# Fitting a minibinder to the ribonuclease VapC

How does a helical binder hold a surface that mixes acidic side chains, exposed backbone and scattered hydrophobic groups? Each polar group it covers gives up water and needs a suitable partner in return. That is the problem at this site on VapC, a bacterial ribonuclease.

The target sequence: MSSYCPDVNVWIALTYRGHQHHLSANSWFATLDDETAYFCRLTQLGFLRLLTLSQVMHEDIQSQKQAWVTYDRLMESDNVAFLTEPDAAQLEFTLRRLSSSTLASSQQWPDAYLAAFANTSALTLVTFDRALSRSAPGTVLLLS

The starting binder, 88 residues long: SDEMFETLEKDDDPRIRRRAKALARLYARIAKGNPVLRAKFAALQAKIEFKAARAREEYPGKSPEEVLRLFYAKNIGRIASIIREAAQ

Computed backbone of the complex, before any changes:
Amino acid sequence: MSSYCPDVNVWIALTYRGHQHHLSANSWFATLDDETAYFCRLTQLGFLRLLTLSQVMHEDIQSQKQAWVTYDRLMESDNVAFLTEPDAAQLEFTLRRLSSSTLASSQQWPDAYLAAFANTSALTLVTFDRALSRSAPGTVLLLS
Amino acid sequence: SDEMFETLEKDDDPRIRRRAKALARLYARIAKGNPVLRAKFAALQAKIEFKAARAREEYPGKSPEEVLRLFYAKNIGRIASIIREAAQ
Repeated sequence: MSSYCPDVNVWIALTYRGHQHHLSANSWFATLDDETAYFCRLTQLGFLRLLTLSQVMHEDIQSQKQAWVTYDRLMESDNVAFLTEPDAAQLEFTLRRLSSSTLASSQQWPDAYLAAFANTSALTLVTFDRALSRSAPGTVLLLS
Repeated sequence: SDEMFETLEKDDDPRIRRRAKALARLYARIAKGNPVLRAKFAALQAKIEFKAARAREEYPGKSPEEVLRLFYAKNIGRIASIIREAAQ
């Protein structure tokens, strides 16, 4: 039984009923028994940012105070926790390996960090993103 | 970590005490070389303390320490899951 590292979009999908993947994310989350879905610092900050962004939340946009309330409600679940980097040196080694591609992209840095974090923390990465599911090392759960 | 096992090993329920002793022994054997286990264990402890603190008003006849003990006991399965996963 593995624990999980959801990406920012999965966290948004869990909490925002207007998200196209809301039902899929909640169906997966409902299967958790004694497993944990972990925030890391990157996904915590990304989650808070997207809750305050009109392009994501539309009419349901939140203030920063409201975003923290939303985060705290998730944290009240027995299946949600916050995890610090267990081994910063190993994470950076893995991150450098995942970000040495010949492809130039300013948008791939958060994905590479998260894949490295999940890998070095022995977590299953959870995502809707097919490309990320193919590039990430270790176990990935692709939701649809 | 030591505090959580020490508390569980003194629980009123002998099944909790026995399980806690076994888990503490296993944790002690594998945690030194396993920073992932230590981080996940610390995260769970912090989570349980967070939940216990927020639930205090629901237990007006109990001290904060008594509420925390209840919450550690409620989570022994999650404690076991983290430790067993790391032992594989």

All structures and binding outcomes here come from computed predictions, not measurements. Each variant is built on, and compared with, the best design so far, called the parent sequence.

## 1. V36->L + A43->D

At first look, V36->L + A43->D seems to hurt predicted binding badly. In binder helix 3, V36 rests on target P86 and S121, while A43 grazes target Y38, F82 and L83. The variant has no reliable modelled placement. Extra bulk or a partly buried charge could be responsible.

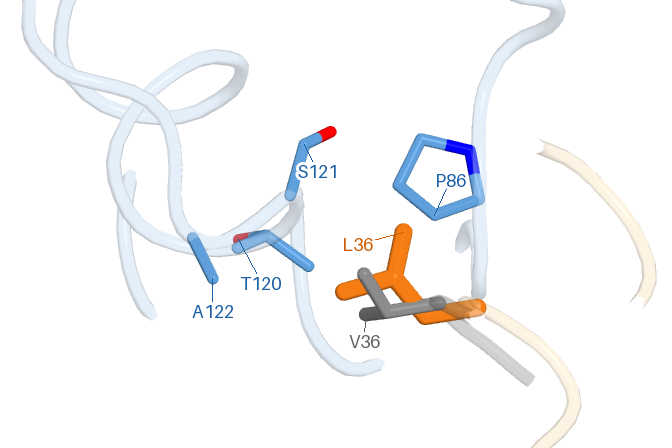
V36->L near target P86 and S121, with the old side chain gray, the new one orange and target residues blue. Each close-up shows one of several predicted models, with close polar atoms joined by dashes; the text goes by what most predictions agree on, which may be fewer bonds.

## 2. A43->S

Compared with the parent sequence, A43->S produces tighter predicted binding. Serine adds a hydrogen bond to the backbone of target F82, in a strand. Its hydroxyl probably supplies a polar partner while taking up little extra room. This replacement is carried forward.

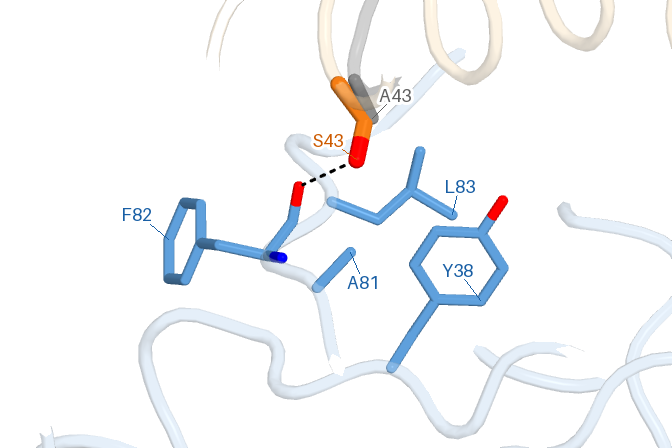
A43->S beside target Y38, F82 and L83.

## 3. P35->V + A39->L + F50->L

After P35->V + A39->L + F50->L, all in helix 3, the modelled interface is plausibly less stable. Binder positions 35 and 39 still touch target P86, but L50 gives up phenylalanine's packing against target D72, M75 and E76. Binder R54 also loses its salt bridge to E76. These losses may outweigh the contacts gained elsewhere.

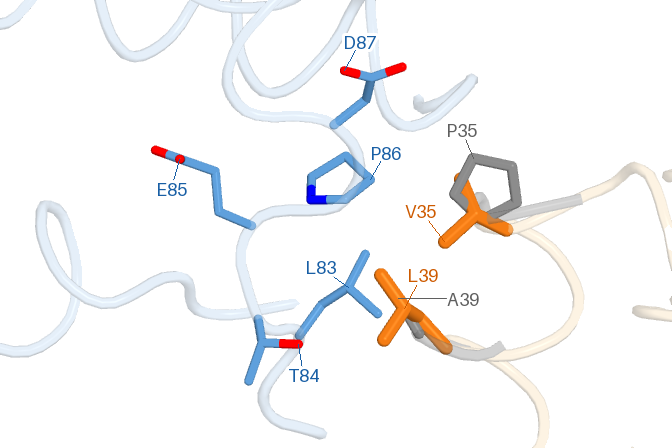
A39->L and P35->V near target L83, P86 and D87.

## 4. L44->R + S81->H + E85->R

L44->R + S81->H + E85->R amounts to a predicted improvement. In helix 3, L44 has no lasting contact, whereas arginine hydrogen-bonds to target T36 and the backbone of target D78. In helix 4, S81 only brushes target M1; histidine bonds to its backbone and packs against target D34 and E35. Position 85 still just skims M1.

Added positive charge plausibly suits this acidic surface, though credit cannot be divided. All three replacements join the parent sequence.

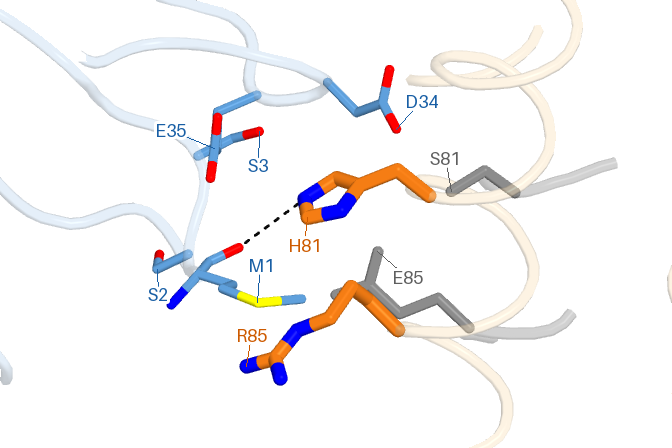
S81->H and E85->R near target M1, D34 and E35.

## 5. G77->K

With G77->K, the binder likely ranks alongside the parent sequence in predicted binding. Like glycine, lysine at this helix 4 position hardly reaches target D34. A charge that merely sits near an acid seems to add little, and it is not kept.

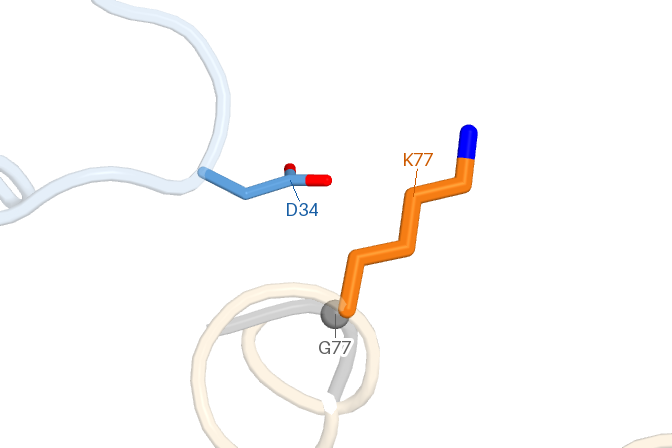
G77->K beside target D34.

## 6. V36->A + N75->Q

For V36->A + N75->Q, the computed verdict on binding is improvement. Alanine keeps valine's contact with target S121 but releases target P86, while binder P35 now packs on target P86 and D87. In helix 4, N75 only grazes target D78; the longer glutamine packs against it and forms a hydrogen bond. Better reach, less crowding or both may help, and both replacements stay.

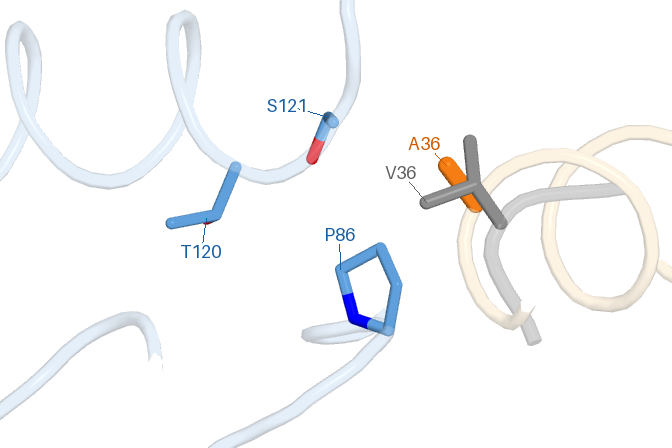
V36->A near target P86, T120 and S121.

## 7. R44->D

A quick read of R44->D suggests it hurts predicted binding. Aspartate loses arginine's hydrogen bonds to target T36 and D78, and the salt bridge from binder R78 to target D78 also disappears. A short, negative side chain is probably ill suited to reaching this acidic region.

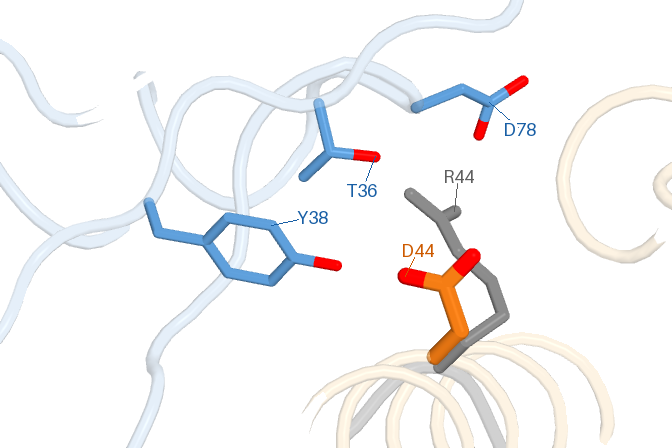
R44->D near target T36, Y38 and D78.

## 8. A39->L + K47->E + R54->M

Against the parent sequence, A39->L + K47->E + R54->M produces far looser predicted binding. No dependable bound structure emerges. In the parent's helix 3, A39 touches target P86, R54 pairs with target E76, and K47 hydrogen-bonds to the backbone of target M75, S77 and V80. Glutamate cannot donate to backbone carbonyls as lysine does, making it a suspect, though methionine also forfeits a salt bridge.

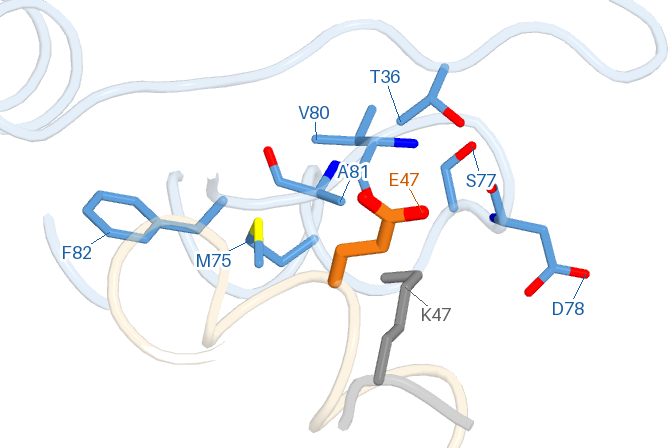
K47->E laid onto the earlier design's pose, near target M75, S77, D78 and V80.

## 9. S43->D + F71->V + R85->S

The modelled interface after S43->D + F71->V + R85->S is plausibly much less stable. Aspartate loses serine's bond to the backbone of target F82. Binder position 71, in helix 4, has no lasting target contact either way, and S85 trades packing on target M1 for a backbone hydrogen bond. An unpaired charge at 43 would fit variant 1 too, but neither variant isolates it.

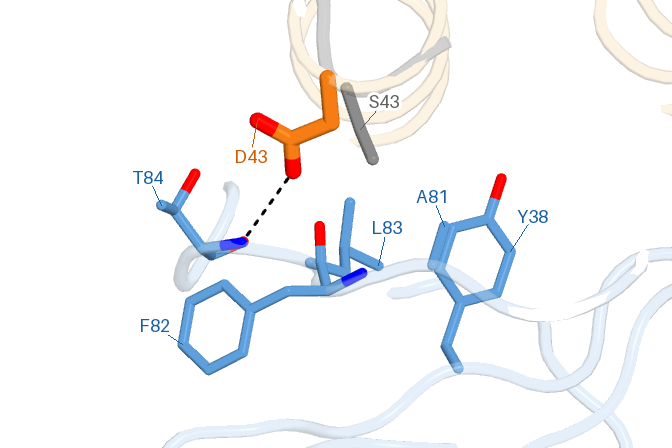
S43->D beside target Y38, F82 and L83.

## 10. R44->L + K51->Y

In short, R44->L + K51->Y is a large predicted setback. Leucine loses arginine's hydrogen bonds. In helix 3, K51 bonds to the backbone of target E76 and forms a salt bridge with target D78; tyrosine only packs on E76. The salt bridges from binder R54 and R78 vanish too, suggesting a disrupted charge network.

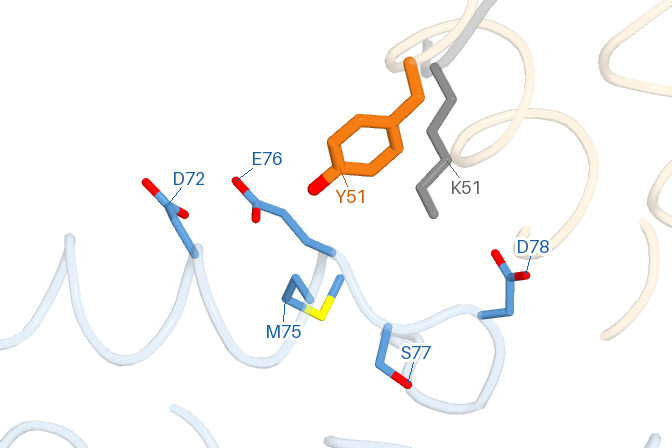
K51->Y near target E76, S77 and D78.

## 11. K47->F + I82->R

With K47->F + I82->R, the binder likely ranks far below the parent sequence in predicted binding. Its placement on the target becomes uncertain. Phenylalanine cannot make lysine's backbone hydrogen bonds, while arginine adds charge in helix 4 where I82 only skims target Y38. Either could contribute.

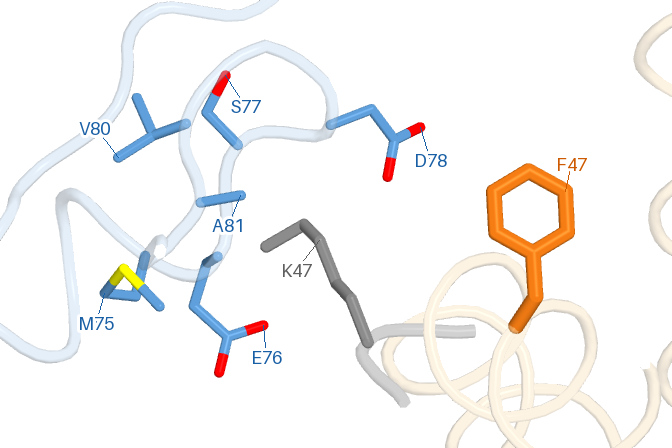
K47->F laid onto the earlier design's pose, near target M75, S77 and V80.

## 12. P35->I + S43->L + R54->Q

If P35->I + S43->L + R54->Q is introduced, the predicted verdict is severe impairment. No trustworthy pose remains to inspect. The replacements remove the proline lying against target P86 and D87, the hydroxyl bonded to target F82, and the charge paired with target E76, so the cause stays open.

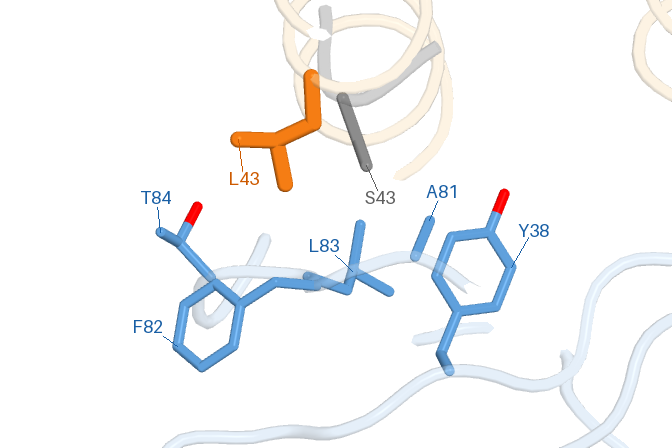
S43->L laid onto the earlier design's pose, near target Y38, F82 and L83.

## 13. R44->L + H81->S

On a quick pass, R44->L + H81->S seems to hurt predicted binding greatly. The binder cannot be placed reliably. These reversions remove the side chains that engage target T36 and D78, and target M1, D34 and E35. Binder R85, the remaining replacement from variant 4, evidently cannot compensate.

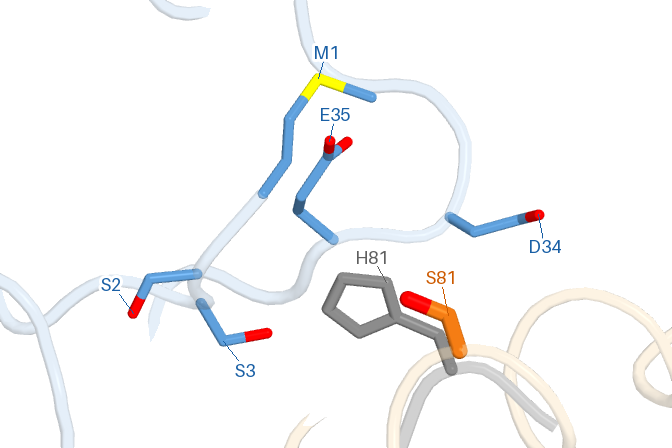
H81->S laid onto the earlier design's pose, near target M1, D34 and E35.

## 14. S43->G + K47->R + Q75->F

Relative to the parent sequence, S43->G + K47->R + Q75->F gives much looser predicted binding. The complex is too uncertain to show contacts. Glycine and phenylalanine lack the groups that bond to target F82 and D78, while arginine keeps lysine's charge in a different shape. Their effects cannot be separated here.

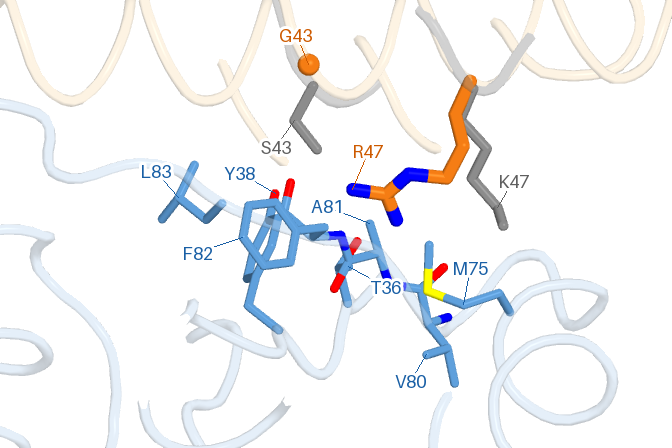
K47->R and S43->G laid onto the earlier design's pose, near target M75, V80 and F82.

## 15. R44->H + Q75->G

R44->H + Q75->G leaves a modelled interface that is plausibly less stable. Histidine packs against and hydrogen-bonds to target T36 and Y38, but loses arginine's bond to target D78. Glycine drops glutamine's hold on D78 as well, and binder R78 loses its salt bridge there. The new contacts apparently do not make up for this.

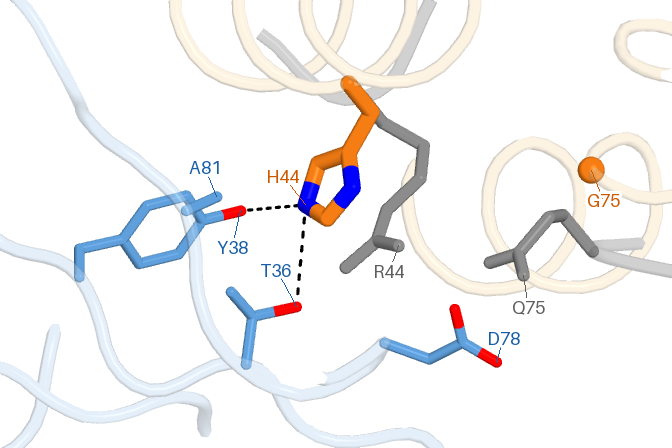
R44->H and Q75->G near target T36, Y38 and D78.

## 16. K47->R

The summary for K47->R is a large predicted setback. This replacement alone leaves no convincing bound pose, although the charge is unchanged. Lysine's compact ammonium group probably fits among the backbone carbonyls of target M75, S77 and V80 in a way that arginine's broad, flat guanidinium cannot.

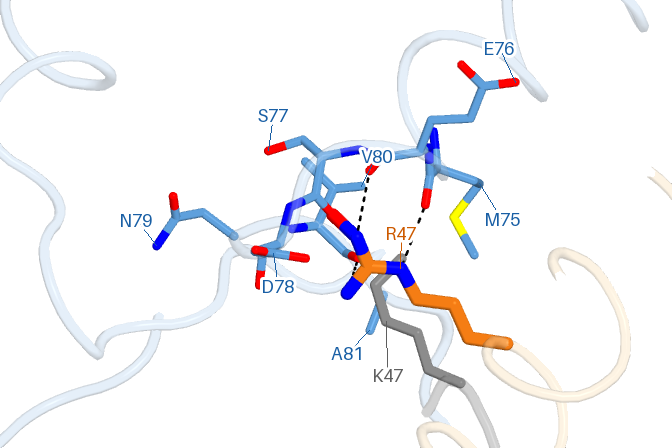
K47->R laid onto the earlier design's pose, near target M75, S77 and V80.

## 17. G77->Q

With G77->Q, the binder likely ranks level with the parent sequence in predicted binding. Glutamine, like glycine and lysine, only brushes target D34, suggesting a tolerant position at the interface's edge. Glycine stays.

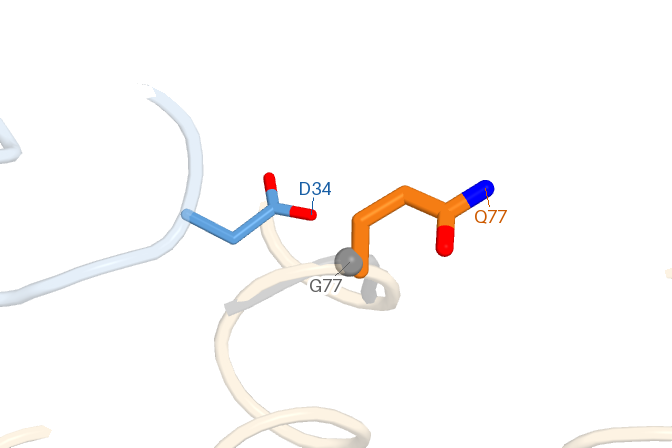
G77->Q beside target D34.

## What this target wants

The best design is variant 6, which carries V36->A + A43->S + L44->R + N75->Q + S81->H + E85->R. It is predicted to bind far better than the start, with a confidently modelled interface.

Its sequence: SDEMFETLEKDDDPRIRRRAKALARLYARIAKGNPALRAKFASRQAKIEFKAARAREEYPGKSPEEVLRLFYAKQIGRIAHIIRRAAQ

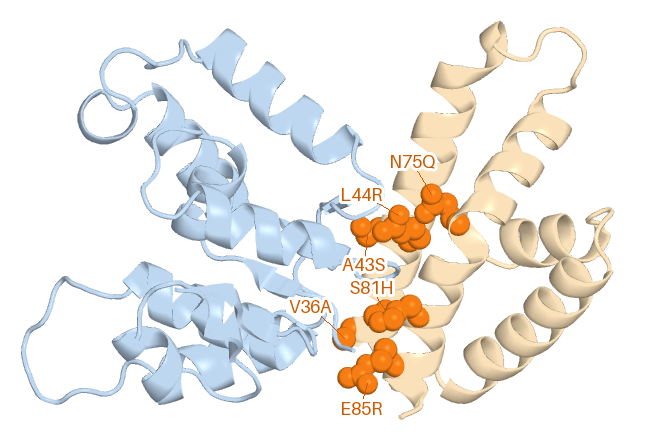
The final complex, with the target pale blue, the binder pale orange and side chains that differ from the start as orange spheres.

The predictions favor hydrogen-bond donors fitted to the target's exposed backbone. Single replacements give the clearest support: lysine at binder position 47, where even arginine fares badly, serine over alanine at 43, and arginine over aspartate at 44.

Around them, the models favor basic or polar side chains facing the target's acids: binder K51, Q75 and R78 at target D78, binder R54 at target E76, and binder H81 at target D34 and E35. Compact binder residues P35, A36 and A39 sit near target P86 and S121. These preferences rest on combined replacements or modelled contacts, as does the role of binder K40, which is never varied and bonds to the backbone of target S121 and A122.

The predictions argue against acidic or bulky hydrophobic side chains at binder positions 43, 44 and 47, and against giving up contacts with target E76 and D78. Binder position 77 appears to offer little either way.